# Tuning a minibinder against a Lokiarchaeota protein

The target is a putative nucleotidyltransferase domain protein from a Candidatus Lokiarchaeota archaeon. Its site combines helices, strands and loops, mixing hydrophobic patches with polar and charged groups.

Target sequence: MSTDKSFSKVPRLFRNYVSSFFQFLKDKLRGEILSVILYGSIARKNWKRESDVDLLLIVSNKFIEKYESSKISQLTIHFYNEIFGSELYDMMKFHPLSILTLTKKQTKRFRTLFYDIAMDGIILYDPKNIGSKLIEKYKKRIKNKGLKRIYVENDNFYWKRKDVKTGEIIEL

The starting binder has 64 residues, forming two helices joined by a loop: MTELLRRLIRLEERIKEVRDRVRELRMQYERNPAKTGAARRFLRRLKARLRRLERRVADIAAAR

In silico complex, binder last:
């Protein structure tokens, strides 16, 4: 994926909003950001009028030593204040940012959400291929375990192993 | 750092907690959709709370 076209896969309505926030984060955190991935309904192109903008932010392992746990929330609020009175602020009112922040080490722990990200994720920034490797790992897991996405009402879905009976508890 | 800014940051942290709870409940419900309507109703209440918190942040963040 070319870095010059990283944001071209973001639905047009959200490009300026997402790219502006990414640039804001990059300016404030510089080398601490390892990868940024858009996921959720906007990445799937099936968002609703008030759907959140879901971002996975992968940061360096030193991040939790350098910054307090509220750092990303502080930056999100400062971003909202900076865009006040602009069209981006109107975007925020209907599509607030939903940032999941994980250190590189924390991405090694299993999360069912990583299946969603592997199938739908749009990589916005990934100079060291941290996000790409996460996505590739979980695409392989989907294939090897025979996992299927099962859709329910209102475009919601869950992941199921094809051979498991309904209600049986399994490790995904 | 002003008191208003601290309040906004705390609200954003609460929003993150509610989002995580909504996400976890959705995963459980969607995995077993035949489960009781009580779980479905609880999920709807959490989603309504989330939207109210998000609107409060948007309104308060207009600190001018």
């Amino acid at each position: 994926m070319s870095t010059d076209k990283s944001f071209s896969k973001v639905p047009r309505l959200f490009r300026n909003y997402v790219s502006s926030f990414f640039q804001f984060l990059k300016d404030k955190l510089r080398g601490e950001i390892l990868s940024v991935i858009l996921y959720g309904s906007i990445a799937r192109k099936n968002w609703k009028r008030e759907s959140d903008v879901d971002l996975l932010l992968i940061v360096s392992n030193k991040f939790i030593e350098k910054y307090e746990s509220s750092k990303i929330s502080q930056l999100t609020i400062h971003f909202y204040n900076e865009i006040f009175g602009s069209e981006l602020y109107d975007m925020m009112k209907f599509h607030p940012l939903s940032i999941l922040t994980l250190t590189k080490k924390q991405t090694k722990r299993f999360r069912t959400l990583f299946y969603d990200i592997a199938m739908d994720g749009i990589i916005l920034y990934d100079p060291k291929n941290i996000g790409s490797k996460l996505i590739e790992k979980y695409k392989k897991r989907i294939k090897n375990k025979g996992l299927k996405r099962i859709y329910v009402e209102n475009d919601n879905f869950y992941w199921k192993r094809k051979d498991v009976k309904t209600g049986e508890i399994i490790e995904l | 750092m002003t008191e208003l800014l601290r309040r906004l940051i705390r609200l954003e942290e609460r929003i993150k907690e509610v989002r995580d709870r909504v996400r976890e409940l959705r995963m459980q419900y969607e995995r077993n959709p035949a489960k009781t309507g009580a779980a479905r109703r609880f999920l709807r209440r959490l989603k309504a709370r989330l939207r109210r918190l998000e609107r409060r942040v948007a309104d308060i963040a207009a600190a001018r």

None of these binders has been made or tested, so every structure and binding effect is a prediction. Each mutant is built on and compared with the reference, the best design so far. All changes are in the binder.

## K16Q+D20E+A61L

On helix 1, K16 hydrogen-bonds to target S73 and D20 has no steady partner. On helix 2, A61 grazes target N81 and Y89. What happens to binding with these changes?

It probably improves greatly, making this mutant the reference. Q16 and E20 make only faint contacts, while L61 rests against target Y80 and Y89. Leucine plausibly fills space that alanine leaves beside these rings, though its contribution is not isolated.

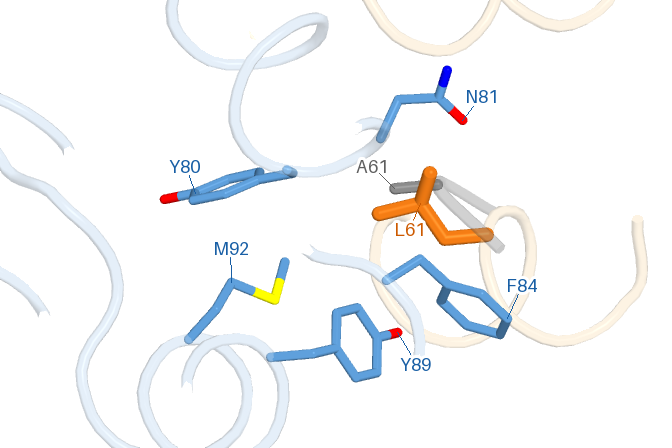
A61L near target Y80, F84 and Y89, with the old side chain gray, the new one orange and target residues blue. Each close-up shows one of several predicted models, with close polar atoms joined by dashes; only those that persist from model to model count as bonds in the text.

## E12D+E20D+A58L

E12 lies against target S73, T76 and I77, E20 brushes target L100 and R111, and the A58 backbone hydrogen-bonds to target Y89. Do these changes push affinity up or down?

Neither, the prediction suggests, so the reference stays. D12 hydrogen-bonds to target S73 but leaves T76, and L58 meets target Y89, M92 and K93. Binder L61 trades target Y89 for F84, so gains and losses may cancel.

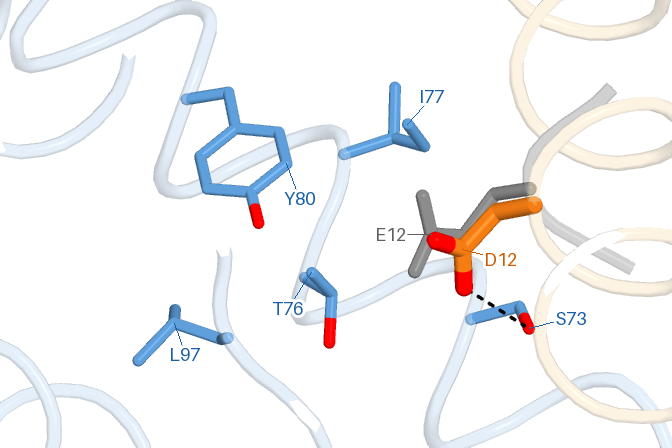
E12D beside target S73, T76 and I77.

## R19L+Y29F+R40A+E54D

R19 forms a salt bridge with target D52 and a hydrogen bond with S98. Y29 skims target V152, R40 contacts target E153, and E54 sits by target P96 and D52. What word describes the binding consequence?

Decline, predicted to be large. F29 gains target Y158, but A40 loses E153, and L19 can form neither of arginine's polar bonds. The binder's D54 still faces a like charge. The lost salt bridge is a likely cause.

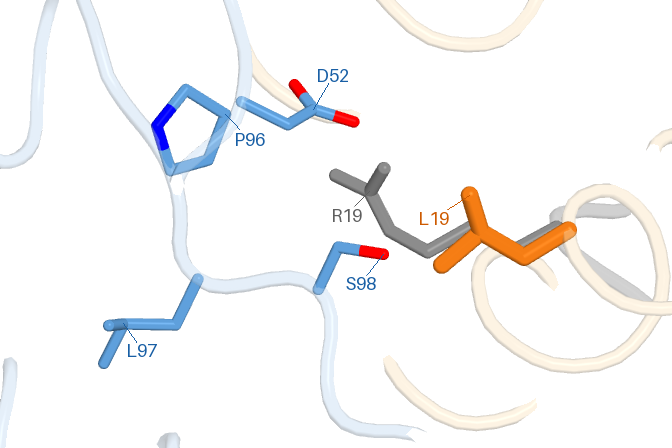
R19L near target D52 and S98.

## L5M+K47Y+E54A+A62S

L5 lightly touches target I77 and H78, K47 target N156, and A62 target F84 and Y89. E54 lies near acidic target D52. Is this mutant a poorer binder than the reference?

No, it is modelled as about equivalent and is not kept. M5 reaches target I77, H78 and N81, while Y47 and S62 add little. A54 removes a repulsion but loosens contact with target P96, perhaps an even trade.

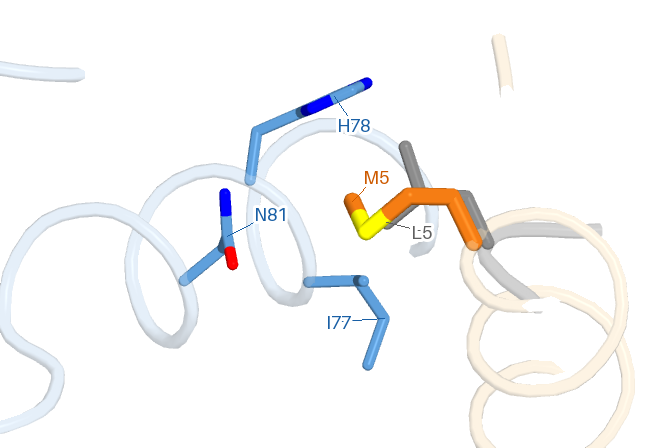
L5M beside target I77, H78 and N81.

## R26L+P33E+E54M

R26 makes a salt bridge with target D116 and bonds to the F157 backbone. Loop residue P33 leans on target Y158, and E54 on target P96. Do these changes reduce the binder's hold?

Yes, the predicted hold is weaker. M54 nestles among target Y80, M92 and P96, but L26 and E33 have no lasting partners. Losses around the binder's loop seem to outweigh the new hydrophobic contact.

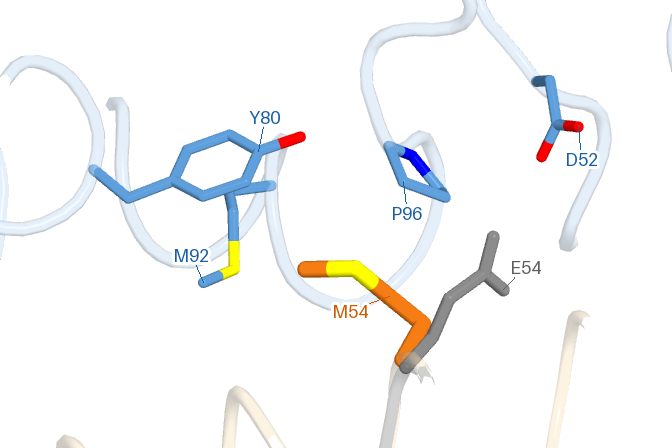
E54M among target D52, Y80, M92 and P96.

## L8A+I9F+E12R+E54Y

L8, I9 and E12 all meet target I77, with I9 also touching Q74 and E12 touching S73 and T76. E54 adjoins target P96. How does binding respond?

It probably deteriorates. Y54 finds target I77, Y80, M92 and P96, but A8 loses contact, F9 moves to target S70 and S73, and R12 makes only glancing contacts. The binder shifts, and its R19 leaves target D52. Reshaping the start of helix 1 may unseat it.

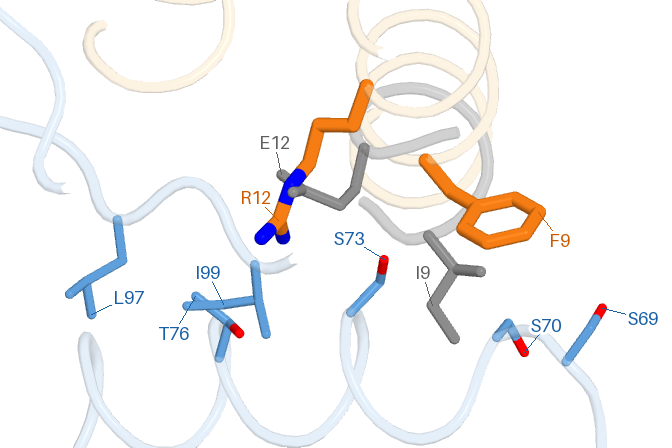
E12R and I9F near target S70, S73 and T76, with the old binder overlaid on the new pose.

## R19I+V57M

R19 bonds to target D52 and S98, while V57 on helix 2 just reaches target I77 and M92. Does this pair move affinity up or down?

Down, and sharply, in the prediction. The mutant cannot be placed reliably, so its contacts are unknown. Isoleucine cannot pair with an aspartate, which is a plausible explanation, although M57 may contribute.

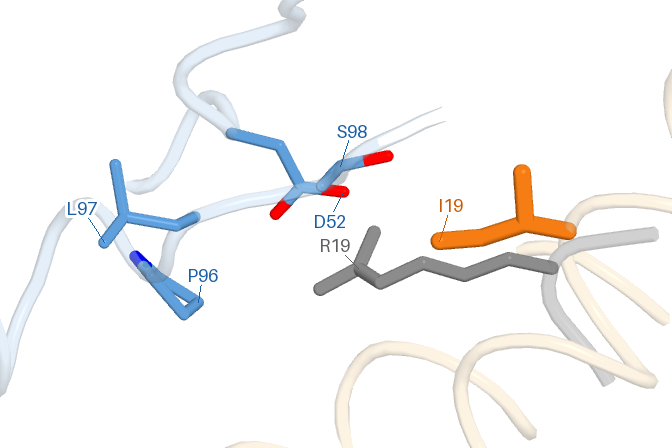
R19I with target D52, L97 and S98.

## L5M+R51Q+E54Y

L5 grazes target I77 and H78. R51 bonds to the target E50 backbone and forms a salt bridge with D52, while E54 sits by target P96. What is the effect on binding?

Negligible, as computed, so the reference stands. Q51 gives up both bonds, but M5 contacts target I77, and Y54 hydrogen-bonds to target Y80 and N81 and rests against Y89. Either these gains compensate or R51 matters little.

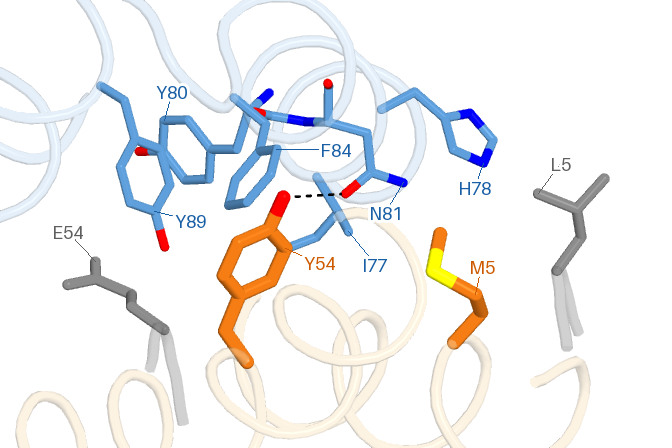
E54Y and L5M near target I77, Y80, N81 and Y89, with the old binder overlaid on the new pose.

## I9V+R26K

I9 sits against target Q74 and I77, and R26 bonds to target D116 and the F157 backbone. Does this mutant bind less well than the reference?

No, it is expected to bind about equally and is not adopted. V9 keeps both contacts, whereas K26 has no steady partner. The salt bridge to target D116 therefore looks dispensable.

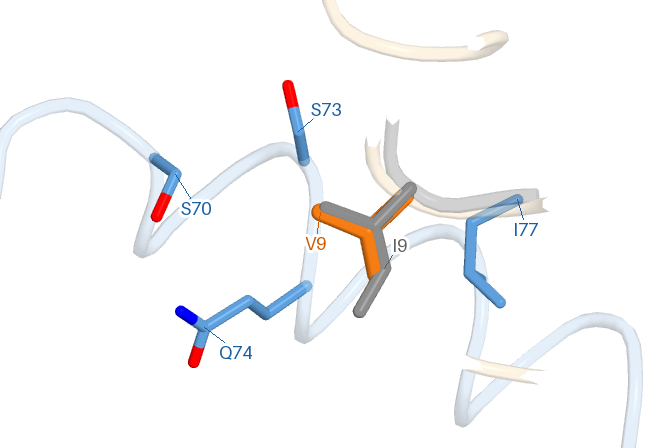
I9V beside target Q74 and I77.

## E12S+R19K+R51E+R64M

E12 contacts target S73, T76 and I77. R19 and R51 both pair with target D52, and terminal R64 engages target N81 and F84. Is the hold on the target reduced?

Yes, the predicted hold is far weaker, with no dependable placement. K19 keeps the charge but lacks arginine's broad hydrogen-bonding tip, and E51 may repel target D52. No single change can be blamed.

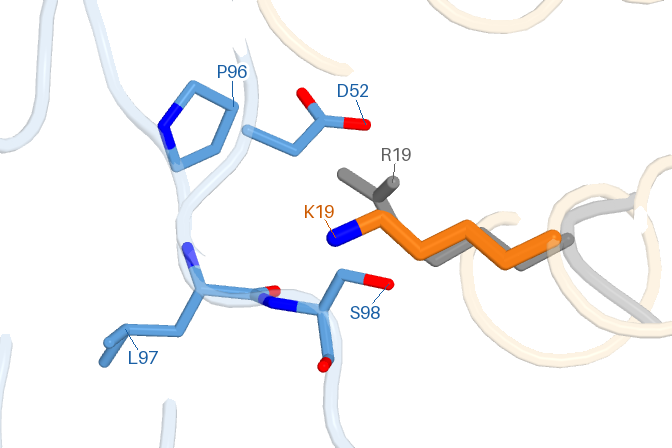
R19K near target D52 and S98, with the mutant overlaid on the earlier pose.

## R23T+M27H+A62L

R23 hydrogen-bonds to target S98 and lies against L100. M27 contacts target R111, and A62 skims target F84 and Y89. What becomes of binding?

It probably deteriorates severely. H27 hydrogen-bonds to target T112 and L62 engages target Y89, yet T23 only brushes target L113. Threonine seems too short to reach the strand that arginine holds, which may outweigh both gains.

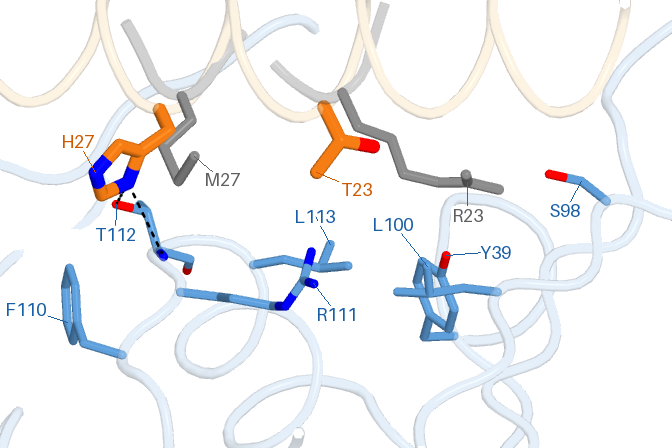
M27H and R23T near target S98, L100, F110 and T112.

## E20Q+R55K+L61Y

E20 faintly contacts target L100 and R111, R55 has no steady partner, and L61 rests on target Y80 and Y89. Which way does affinity go?

Down, according to the prediction. Q20 and K55 behave like their predecessors, while Y61 spreads across target Y80, N81, F84, Y89 and M92. Binder A58 and R64 lose hydrogen bonds, so the larger ring may disturb its neighbors.

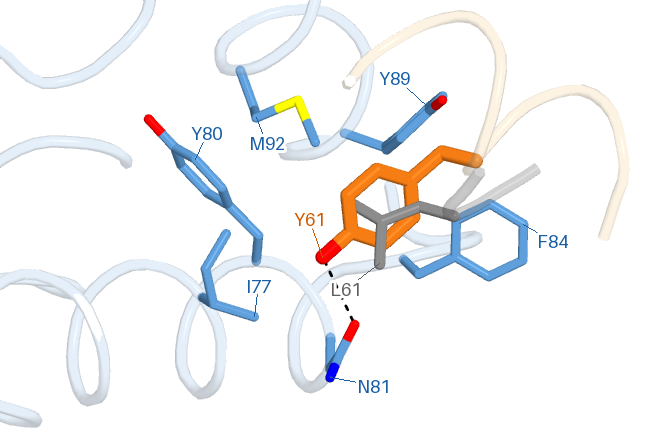
L61Y among target Y80, N81, F84, Y89 and M92.

## Q16F+E20I+P33S+R55H

Q16 grazes target S73, L97 and I99, and E20 grazes target L100 and R111. P33 contacts target Y158, while R55 has no lasting contact. Which word sums up the effect on binding?

Decline, and a large one as modelled. No reliable arrangement emerges, so contacts cannot explain it. Bulky F16 might crowd the interface, or losing proline might loosen the binder's loop.

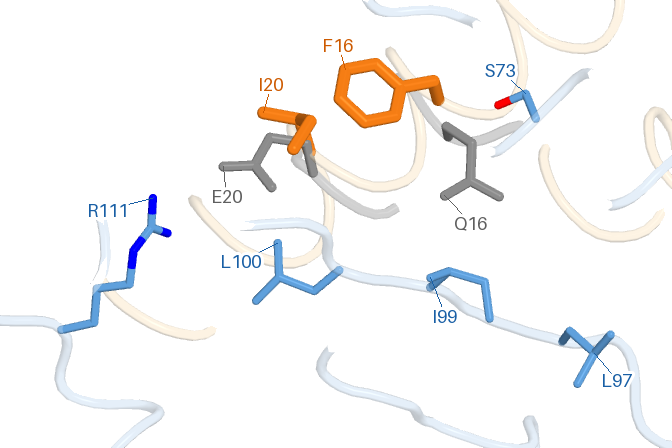
Q16F and E20I near target S73, I99, L100 and R111.

## E54H+A58L

E54 touches target P96 near the like charge of D52, and the A58 backbone bonds to target Y89. Is this mutant poorer than the reference?

No, it is predicted to bind better and becomes the reference. H54 keeps target P96 and hydrogen-bonds to the M92 backbone, while L58 meets target M92 and K93. Replacing repulsion with a hydrogen bond probably helps. Neither A58L nor removing the acid brought a net gain in earlier combinations, so the pairing may matter.

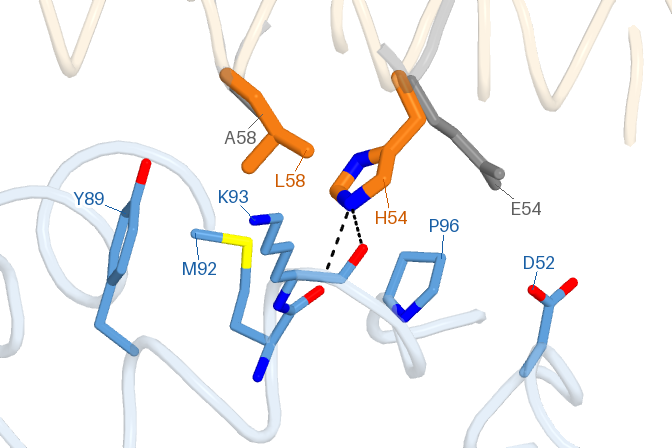
E54H and A58L near target D52, M92, K93 and P96.

## L5S+L8W+L61V+R64K

L5 contacts target H78 and L8 target I77. L61 lies against target N81, F84 and Y89, and R64 hydrogen-bonds to target N81. Do these changes loosen the hold?

Yes, the computed hold is reduced. The binder shifts, S5 and K64 make only faint contacts, W8 finds no steady partner, and V61 loses target Y89. A poorer fit at both ends of the chain is the likely reason.

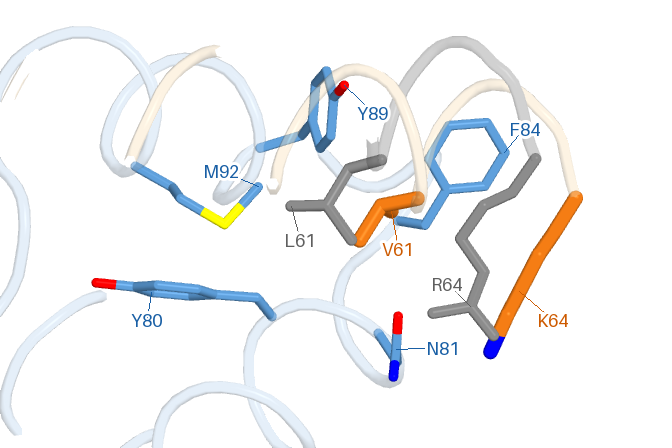
L61V and R64K near target N81, F84 and Y89.

## E12K+R19M+R55H+A62V

E12 rests on target S73, T76 and I77, and R19 pairs with target D52. R55 is unpartnered, and A62 brushes target F84. What happens to binding here?

It probably worsens. V62 sits against target F84 and H55 grazes target K93, but K12 touches only lightly and M19 cannot form the salt bridge. The binder shifts, and its I9 leaves target Q74 and I77, suggesting that helix 1 has lost its anchors.

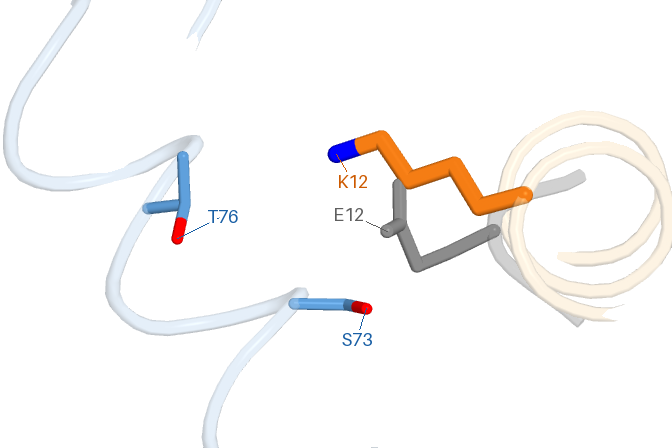
E12K beside target S73 and T76, with the old binder overlaid on the new pose.

## M27E+T36I+R40L+L43I

M27 skims target R111 and T112. On helix 2, R40 forms a salt bridge with target E153, while T36 and L43 lack steady contacts. Does affinity rise or fall?

It is predicted to rise, and this mutant becomes the reference. E27 lies against target R111 and hydrogen-bonds to the T112 side chain and backbone. I36 meets target V152, L40 meets target N156, and I43 stays unengaged. Together, the new contacts apparently outweigh the lost salt bridge.

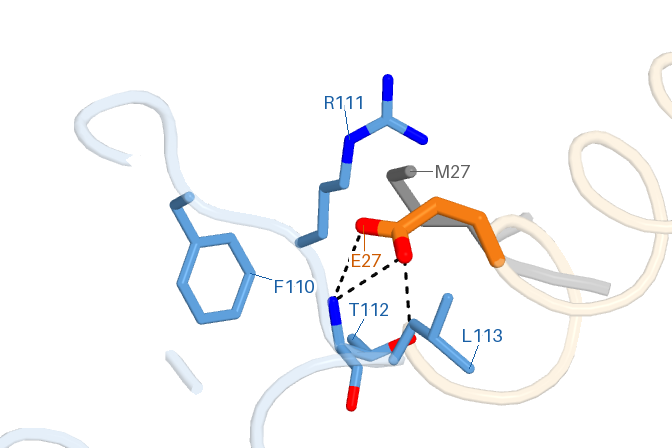
M27E near target F110, R111 and T112.

## I9M+R19Y+P33V+L58F

I9 contacts target Q74 and I77, R19 pairs with target D52, P33 leans on target Y158, and L58 touches target K93. How is binding affected?

Decline, predicted to be steep. The mutant has no trustworthy placement, leaving the cause uncertain, but tyrosine cannot supply the positive charge that target D52 seems to favor.

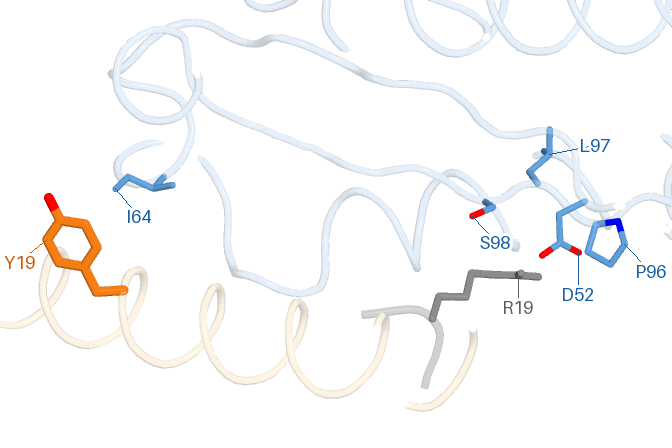
R19Y near target D52 and S98, with the mutant overlaid on the earlier pose.

## What this target wants from a binder

The best design carries K16Q+D20E+M27E+T36I+R40L+L43I+E54H+A58L+A61L. It is predicted to bind far better than the start, with a confidently modelled interface.

Final sequence: MTELLRRLIRLEERIQEVRERVRELREQYERNPAKIGAALRFIRRLKARLRRLHRRVLDILAAR

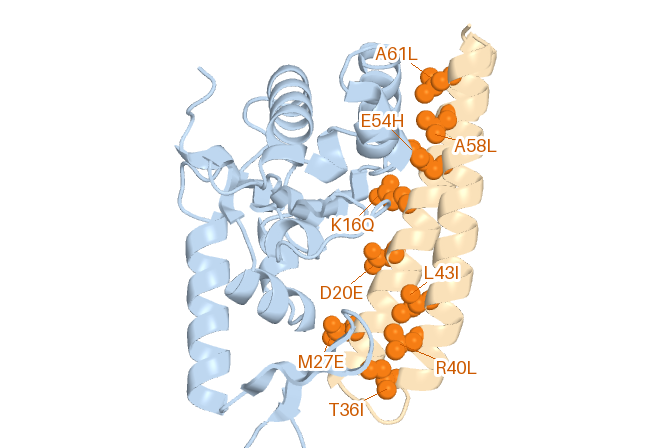
The final complex, with the target pale blue, the binder pale orange and side chains that differ from the start as orange spheres.

On helix 1, the predictions favor arginine at 19, paired with target D52. Every mutant replacing it fares worse, even with lysine, although each carries other changes too. They also favor the long R23 reaching target S98 and L100, and E27 bonding to target T112. Aliphatic residues at 8 and 9 and an acid at 12 suit the surface around target I77, with Q16 bonding to target S73.

Further along, the favored residues are P33 against target Y158, I36 against target V152, and H54 with L58 near target M92, K93 and P96. Leucine at 61 suits the aromatic patch around target Y80 and F84, where mutants carrying tyrosine or valine fare worse.

The predictions argue against losing R19, shortening R23, replacing P33 or placing a positive charge at 12. The salt bridges from binder positions 26, 40 and 51 appear more negotiable, and extra contacts elsewhere do not seem to make up for a lost anchor.